# Designing a nanobody against HypC, change by change

HypC is a small protein that helps assemble hydrogenase enzymes, and our target is a version from the Methanosarcinaceae. The site combines a helical stretch, running from about residue 61 to 82, with neighboring strands and the start of the chain.

Target sequence: MCIAIPGKISKIIDENKAEVDFGGVFRDVNLDLLGGASEINVGDHVLVHVGYAISVITEEEARLTAEAFEELLAANEEFDREIEDLKTESREVGA

Starting nanobody: QVQLQESGGGLVQPGGSLRLSCAASGTISDTFLMGWYRQAPGKERELVASIFSDGIAVYAESVEGRFTISRDNVKNTLYLQMNSLKPEDTAMYYCRDFDSDSWGQGTQVTVSS

Predicted structure:
Amino acid sequence: MCIAIPGKISKIIDENKAEVDFGGVFRDVNLDLLGGASEINVGDHVLVHVGYAISVITEEEARLTAEAFEELLAANEEFDREIEDLKTESREVGA
Amino acid sequence: QVQLQESGGGLVQPGGSLRLSCAASGTISDTFLMGWYRQAPGKERELVASIFSDGIAVYAESVEGRFTISRDNVKNTLYLQMNSLKPEDTAMYYCRDFDSDSWGQGTQVTVSS
Repeated sequence: MCIAIPGKISKIIDENKAEVDFGGVFRDVNLDLLGGASEINVGDHVLVHVGYAISVITEEEARLTAEAFEELLAANEEFDREIEDLKTESREVGA
Repeated sequence: QVQLQESGGGLVQPGGSLRLSCAASGTISDTFLMGWYRQAPGKERELVASIFSDGIAVYAESVEGRFTISRDNVKNTLYLQMNSLKPEDTAMYYCRDFDSDSWGQGTQVTVSS
């Protein structure tokens, strides 16, 4: 599953790199797709895909993104549970 | 408040394809996030695909590689192209505008031989 993850700029490291806070988890993120650090400020929210910031978003947009991500995770957990139930049915409890 | 109206559902054989449409009553060019949900009999409603204003799409694992979400900001319409349909895809499909928390009425998709 390909996911754009929202985060908050905590520090601008250089023209092409920023540290991003993903709810307490900090990662370096490449800014090249935004055109470099001139487009951002500390405290801005960004969408990050595969280590690249792809857009600057509002705080509300970050919340909407997080909601969608939680709902996709719930759908995936239900799908995974269904697959496990099929395996368990063929093995029965204790296998 | 945006009003949404789905269409394009129907009865299809396994392996078939359908394209769902969701017409919005107003412009969606400013809408940050839209998505398609489905609810099968006896199951909770689940998000299956979403699309951001910049065109990036994300999918639930169960439909990835088979479904494609897209949006046409000129026609103010959200689409869901569903390929390689399976009986498990049988559900009522709803579109949602996340920004306004608006929902359509749903369109039924039934995959049966």

Residues are numbered sequentially along each chain, without an antibody numbering scheme. Nothing here is measured in a lab: structures and effects on binding are all model predictions.

At the start, the binder's CDR1 residue F32 rests against target L47, I57, E61 and L64. Its CDR2 meets the strands and helix, while its framework residue Y37 and CDR3 residue R96 both engage target E71. Each trial modifies the working design, meaning the best one so far.

## Trial 1: S50→I and D99→V

Compared with the starting binder, S50→I with D99→V produces tighter predicted binding. In CDR2, serine 50 only grazes target L72, whereas isoleucine packs against A68, F69 and L72. Position 99, in CDR3, merely brushes target L64 either way. Covering a greasy helix face is a plausible explanation, though the changes aren't separated. Both enter the working design.

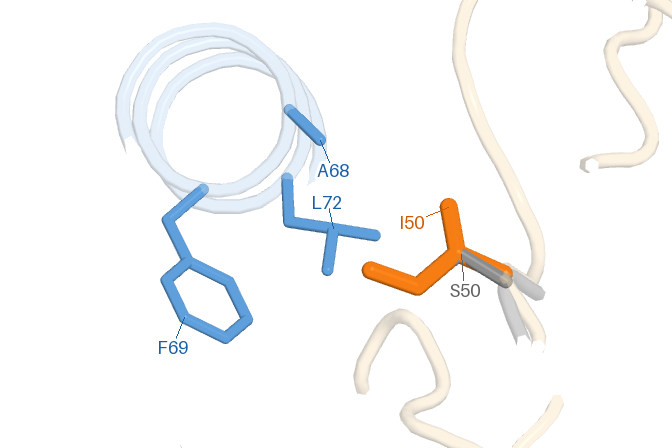
S50→I beside target A68, F69 and L72, with the old side chain gray, the new one orange and target residues blue. The close-ups each come from a single predicted structure, whose polar contacts are dashed; only those that persist from model to model count as bonds in the text.

## Trial 2: V58→A

With V58→A introduced, predicted affinity holds about steady. This CDR2 valine lies against target F69 and L72, which alanine hardly reaches, so that packing seems to be worth little. The working design keeps valine.

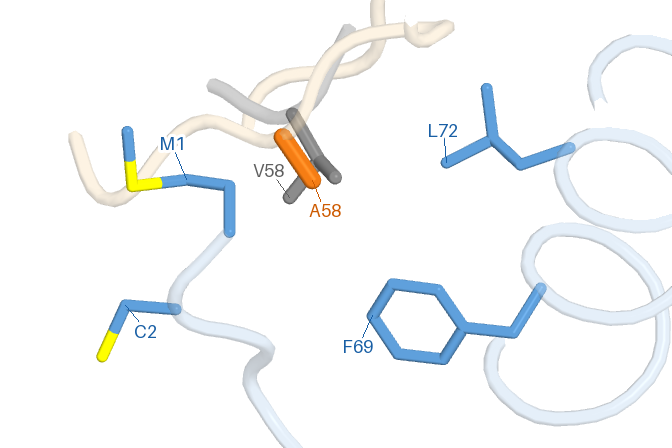
V58→A with target M1, C2, F69 and L72.

## Trial 3: I50→V and Y59→F

In silico, I50→V with Y59→F should leave affinity about the same. The shorter valine loses its grip on target A68, F69 and L72, while CDR2 position 59 skims L72 with either ring. New contacts elsewhere, including binder F52 against target F69, may compensate. Neither change is kept.

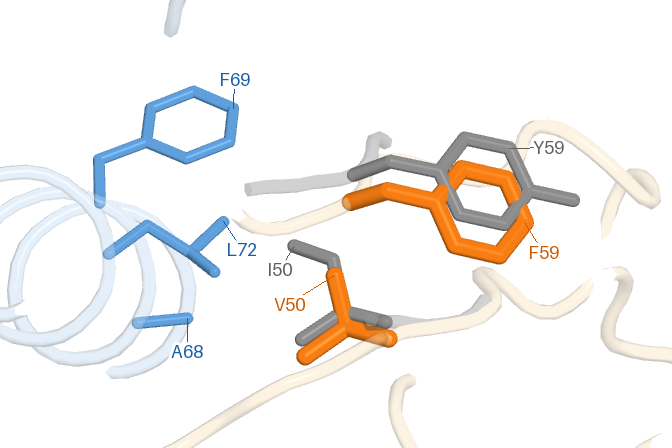
I50→V and Y59→F with target A68, F69 and L72.

## Trial 4: V58→D

Introduce V58→D and you get a predicted improvement in binding. Aspartate retains the contacts with target F69 and L72, adds M1 and I3, and hydrogen-bonds to the backbone of I3. An exposed backbone offers polar partners that valine's side chain cannot use, which probably explains the gain. D58 joins the working design.

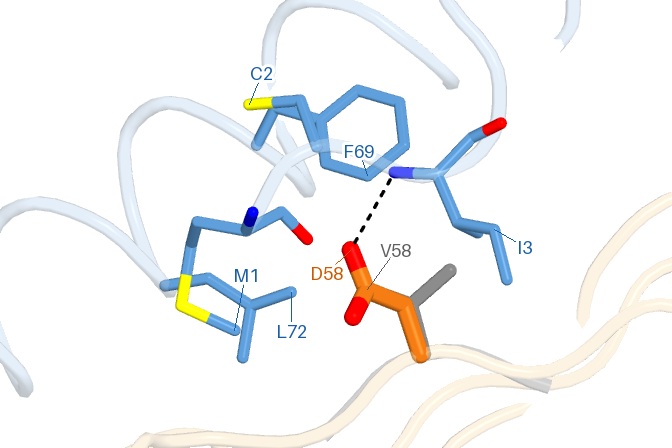
V58→D with target M1, C2, I3, F69 and L72.

## Trial 5: T31→S, A57→P and D58→A

Against the working design, T31→S, A57→P and D58→A produce looser predicted binding. Position 31, in CDR1, has no lasting target contact either way, and position 57, in CDR2, remains marginal. Alanine 58 gives up the hydrogen bond to target I3 and the packing around it, the likeliest cost. The set is dropped.

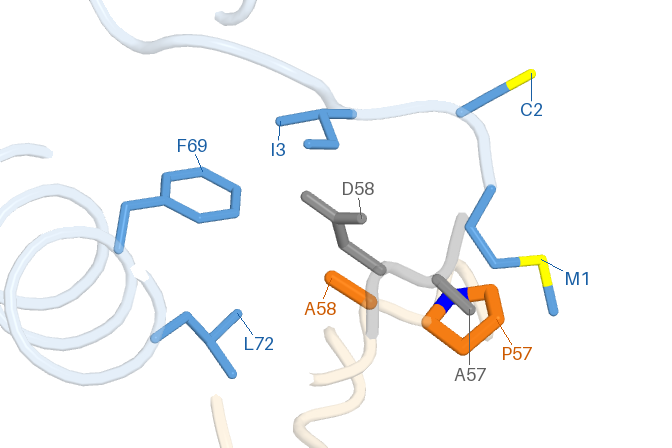
D58→A and A57→P with target M1, C2, I3, F69 and L72.

## Trial 6: L33→Y and Y59→F

With L33→Y and Y59→F introduced, predicted affinity falls sharply. CDR1's L33 sits just within reach of target L64, T65 and A68, and tyrosine may be too bulky there. The variant has no reliable modelled placement, so contacts can't confirm this, but Y59→F was part of a neutral pair in trial 3. Neither is kept.

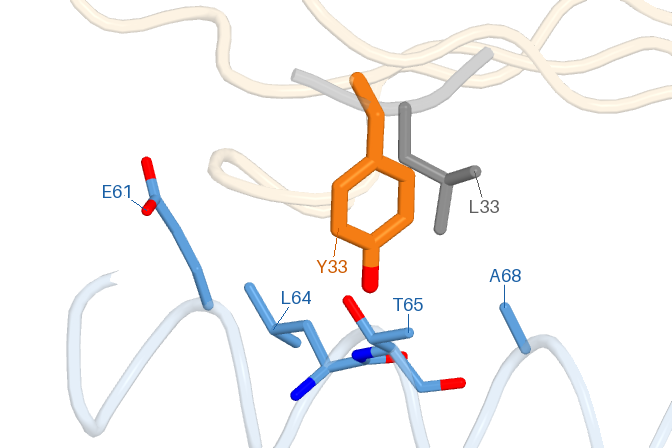
L33→Y with target E61, L64, T65 and A68.

## Trial 7: F32→L, R96→L and F98→Y

In silico, F32→L, R96→L and F98→Y should lower affinity greatly. In the working design, F32 lies against target L47, I57 and E61, R96 forms salt bridges with E67 and E71, and CDR3's F98 covers A68. Leucine supplies neither a ring nor a charge, but with no trustworthy complex to inspect, the blame stays unassigned. All three are discarded.

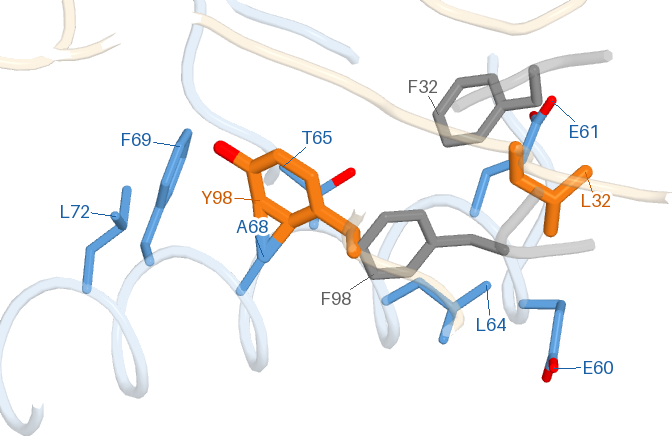
F32→L and F98→Y with target E60, E61, L64, T65, A68, F69 and L72.

## Trial 8: F32→V and I56→L

Introduce F32→V and I56→L and you get a steep decline in predicted binding. Valine 32 still meets target E61 but loses L47 and I57, suggesting that this hydrophobic patch needs a larger side chain. In CDR2, position 56 shifts from target I3 to A4. The working design stands.

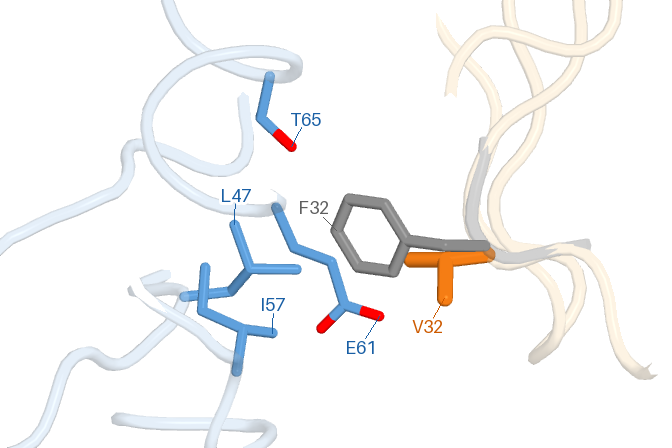
F32→V with target L47, I57, E61 and T65.

## Trial 9: D58→I and R96→K

Relative to the working design, D58→I with R96→K produces weaker predicted binding. Isoleucine packs against target I3, F69 and L72 but lacks the backbone hydrogen bond. Lysine, despite its positive charge, holds neither of arginine's salt bridges to target E67 and E71. Either loss could matter, and both changes are dropped.

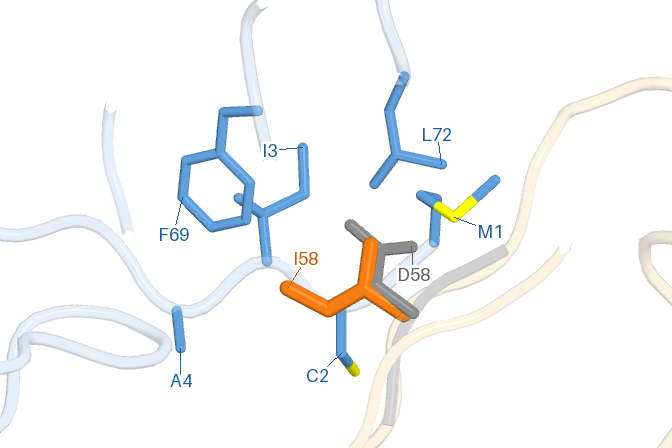
D58→I with target M1, C2, I3, A4, F69 and L72.

## Trial 10: I50→L, F52→M and D58→S

With I50→L, F52→M and D58→S introduced, predicted affinity falls. Leucine 50 loses target L72, and methionine 52 loses T65. Serine 58 is polar, but seems too short to reproduce aspartate's hydrogen bond to target I3. None carries forward.

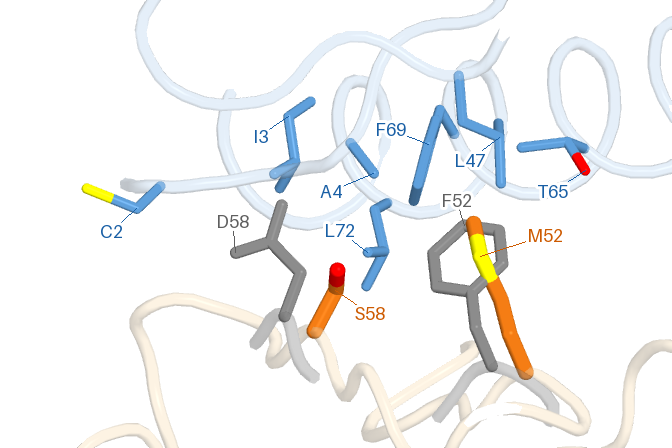
F52→M and D58→S with target C2, I3, A4, L47, T65, F69 and L72.

## Trial 11: D58→M

In silico, D58→M should lower affinity. Methionine lies against target I3, F69 and L72, but the hydrogen bond and M1 contact vanish, and binder residues 50, 52 and 56 each lose a contact. This single change suggests that hydrophobic bulk can't replace the polar anchor, so D58 stays.

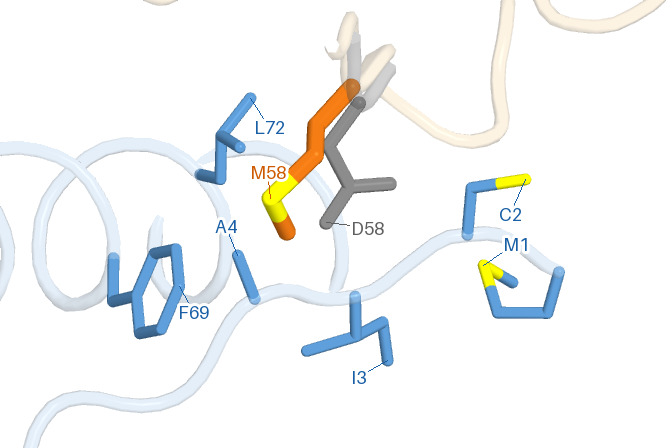
D58→M with target M1, C2, I3, A4, F69 and L72.

## Trial 12: F52→Q and I56→L

Introduce F52→Q and I56→L and you get better predicted binding. Phenylalanine 52 touches target A4, L47, T65 and F69. Glutamine instead nestles against I3 and A4, hydrogen-bonding to the A4 backbone. Leucine 56 extends its position's reach from target I3 to A4 and H49.

Together they appear to trade helix contact for a firmer hold on the target's N-terminus. Both enter the working design. Keeping I56→L here also makes F32→V the likelier culprit in trial 8.

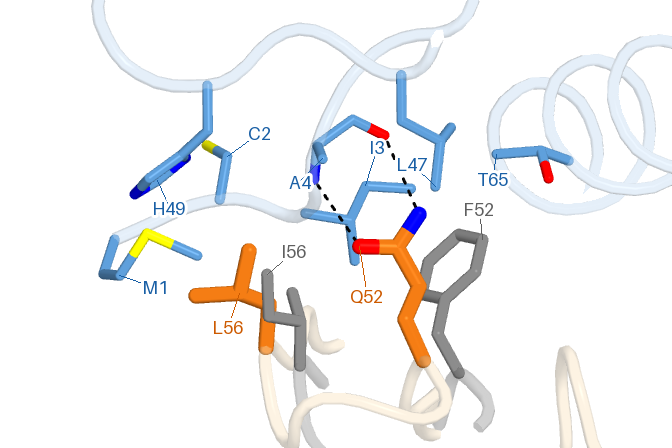
F52→Q and I56→L with target M1, C2, I3, A4, L47, H49 and T65.

## Trial 13: L33→I, D54→E and L56→T

Compared with the working design, L33→I, D54→E and L56→T produce far looser predicted binding. Isoleucine 33 settles against target T65, and glutamate 54, in CDR2, gains contact with target I54 and a hydrogen bond to S55. Threonine 56, however, keeps only target H49. Uncovering I3 and A4 may outweigh the gains, though branching at 33 could also hurt. The set is dropped.

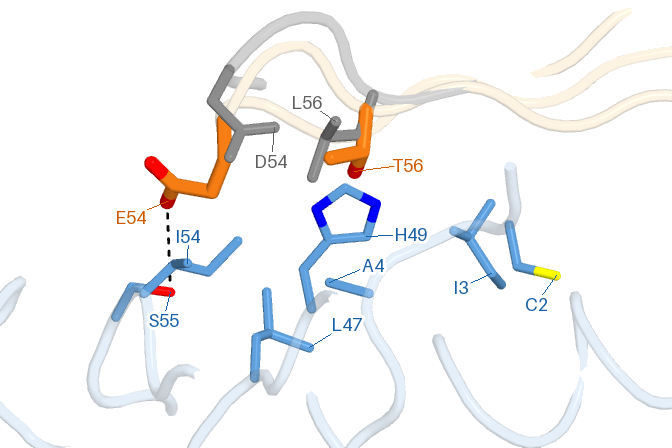
L56→T and D54→E with target C2, I3, A4, L47, H49, I54 and S55.

## Trial 14: I50→L and R96→T

With I50→L and R96→T introduced, predicted affinity drops a long way. Leucine retains target A68 and L72 but loses I3, while threonine gives up the salt bridge to target E71. Both losses are plausible causes, and neither change is kept.

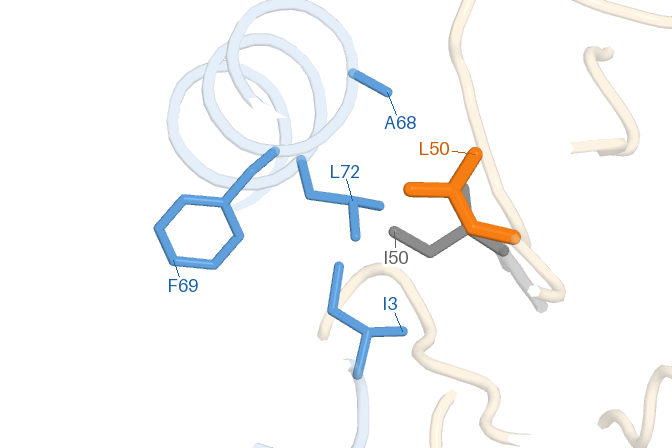
I50→L with target I3, A68, F69 and L72.

## Trial 15: S53→R, D54→E and Y59→H

In silico, S53→R, D54→E and Y59→H should raise affinity. Where aspartate 54 only grazes target I54, the longer glutamate packs against it and hydrogen-bonds to S55. Arginine 53 brings CDR2 just within reach of target E61, a favorable charge pairing, and histidine 59 skims target L72 as tyrosine did.

Glutamate offers the clearest new contacts, but it also made them in trial 13 and is never tested alone. All three join the working design.

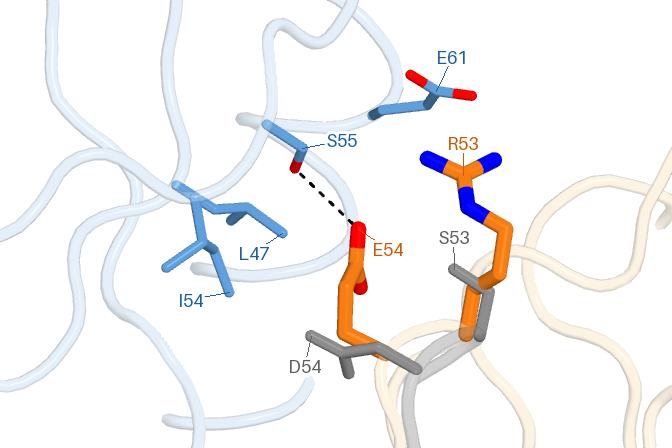
D54→E and S53→R with target L47, I54, S55 and E61.

## Trial 16: D58→A and H59→W

Introduce D58→A and H59→W and you get a decline in predicted binding. Alanine touches target M1 and I3 but again forfeits the backbone hydrogen bond. Tryptophan, for all its size, gets no more purchase on target L72 than histidine. The working design is unchanged.

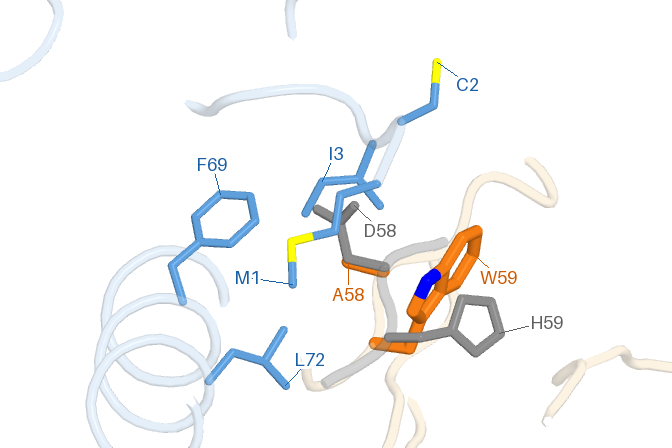
D58→A and H59→W with target M1, C2, I3, F69 and L72.

## Trial 17: L56→R, D58→P and R96→Y

Against the working design, L56→R, D58→P and R96→Y produce much weaker predicted binding. The changes put a charge where leucine covers target M1, I3, A4 and H49, remove aspartate's hydrogen-bonding group, and replace an arginine now only brushing target E71. No dependable complex emerges to show which matters most, and none is kept.

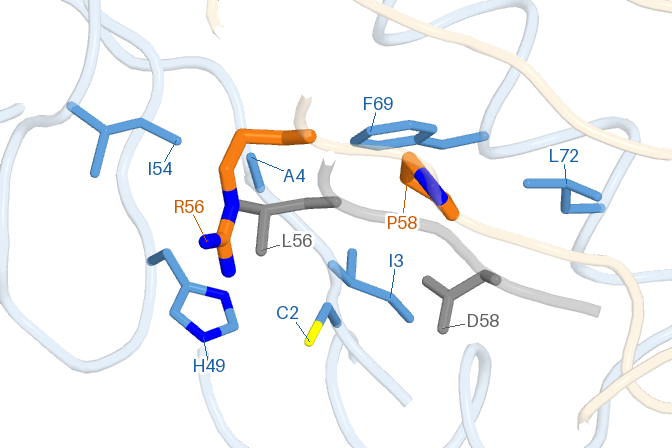
L56→R and D58→P with target C2, I3, A4, H49, I54, F69 and L72.

## What HypC wants from a binder

The best design comes from trial 15 and carries S50→I, F52→Q, S53→R, D54→E, I56→L, V58→D, Y59→H and D99→V. It is predicted to bind far better than the starting nanobody, with a confidently modelled interface.

Final sequence: QVQLQESGGGLVQPGGSLRLSCAASGTISDTFLMGWYRQAPGKERELVAIIQREGLADHAESVEGRFTISRDNVKNTLYLQMNSLKPEDTAMYYCRDFVSDSWGQGTQVTVSS

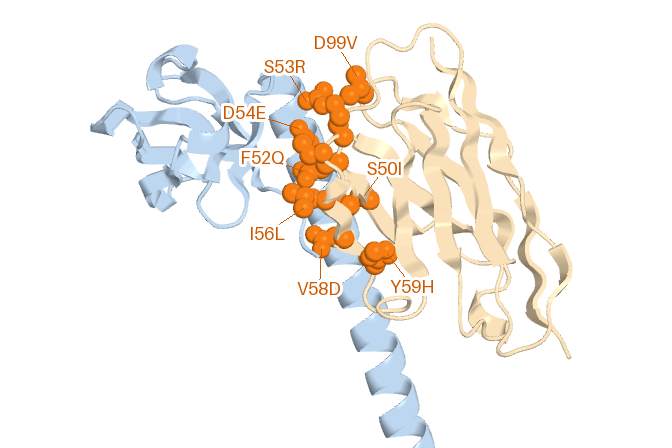
The whole final complex, with the target pale blue, the binder pale orange and side chains that differ from the start shown as orange spheres.

The predictions favor a CDR2 that grips the target's N-terminal backbone with polar side chains. Aspartate at binder position 58, bonded to target I3, has the strongest support, since single changes isolate its benefit. The binder's Q52 and E54 add hydrogen bonds to target A4 and S55, though each arrives alongside other changes.

Around those anchors, the predictions favor hydrophobic cover: leucine at binder position 56 over target I3, A4 and H49, phenylalanine at 32 against L47 and I57, and isoleucine at 50 against I3, A68 and L72, although valine there was tolerated in one pairing. The binder's Y37 and K43 hold target E71 and E82 in both the starting and final models, but were never varied.

The predictions disfavor replacing the binder's D58, shrinking F32, or making position 56 polar. They also caution against changing L33 or R96: both make only light contact in their latest models, yet every combination that replaces either fares worse.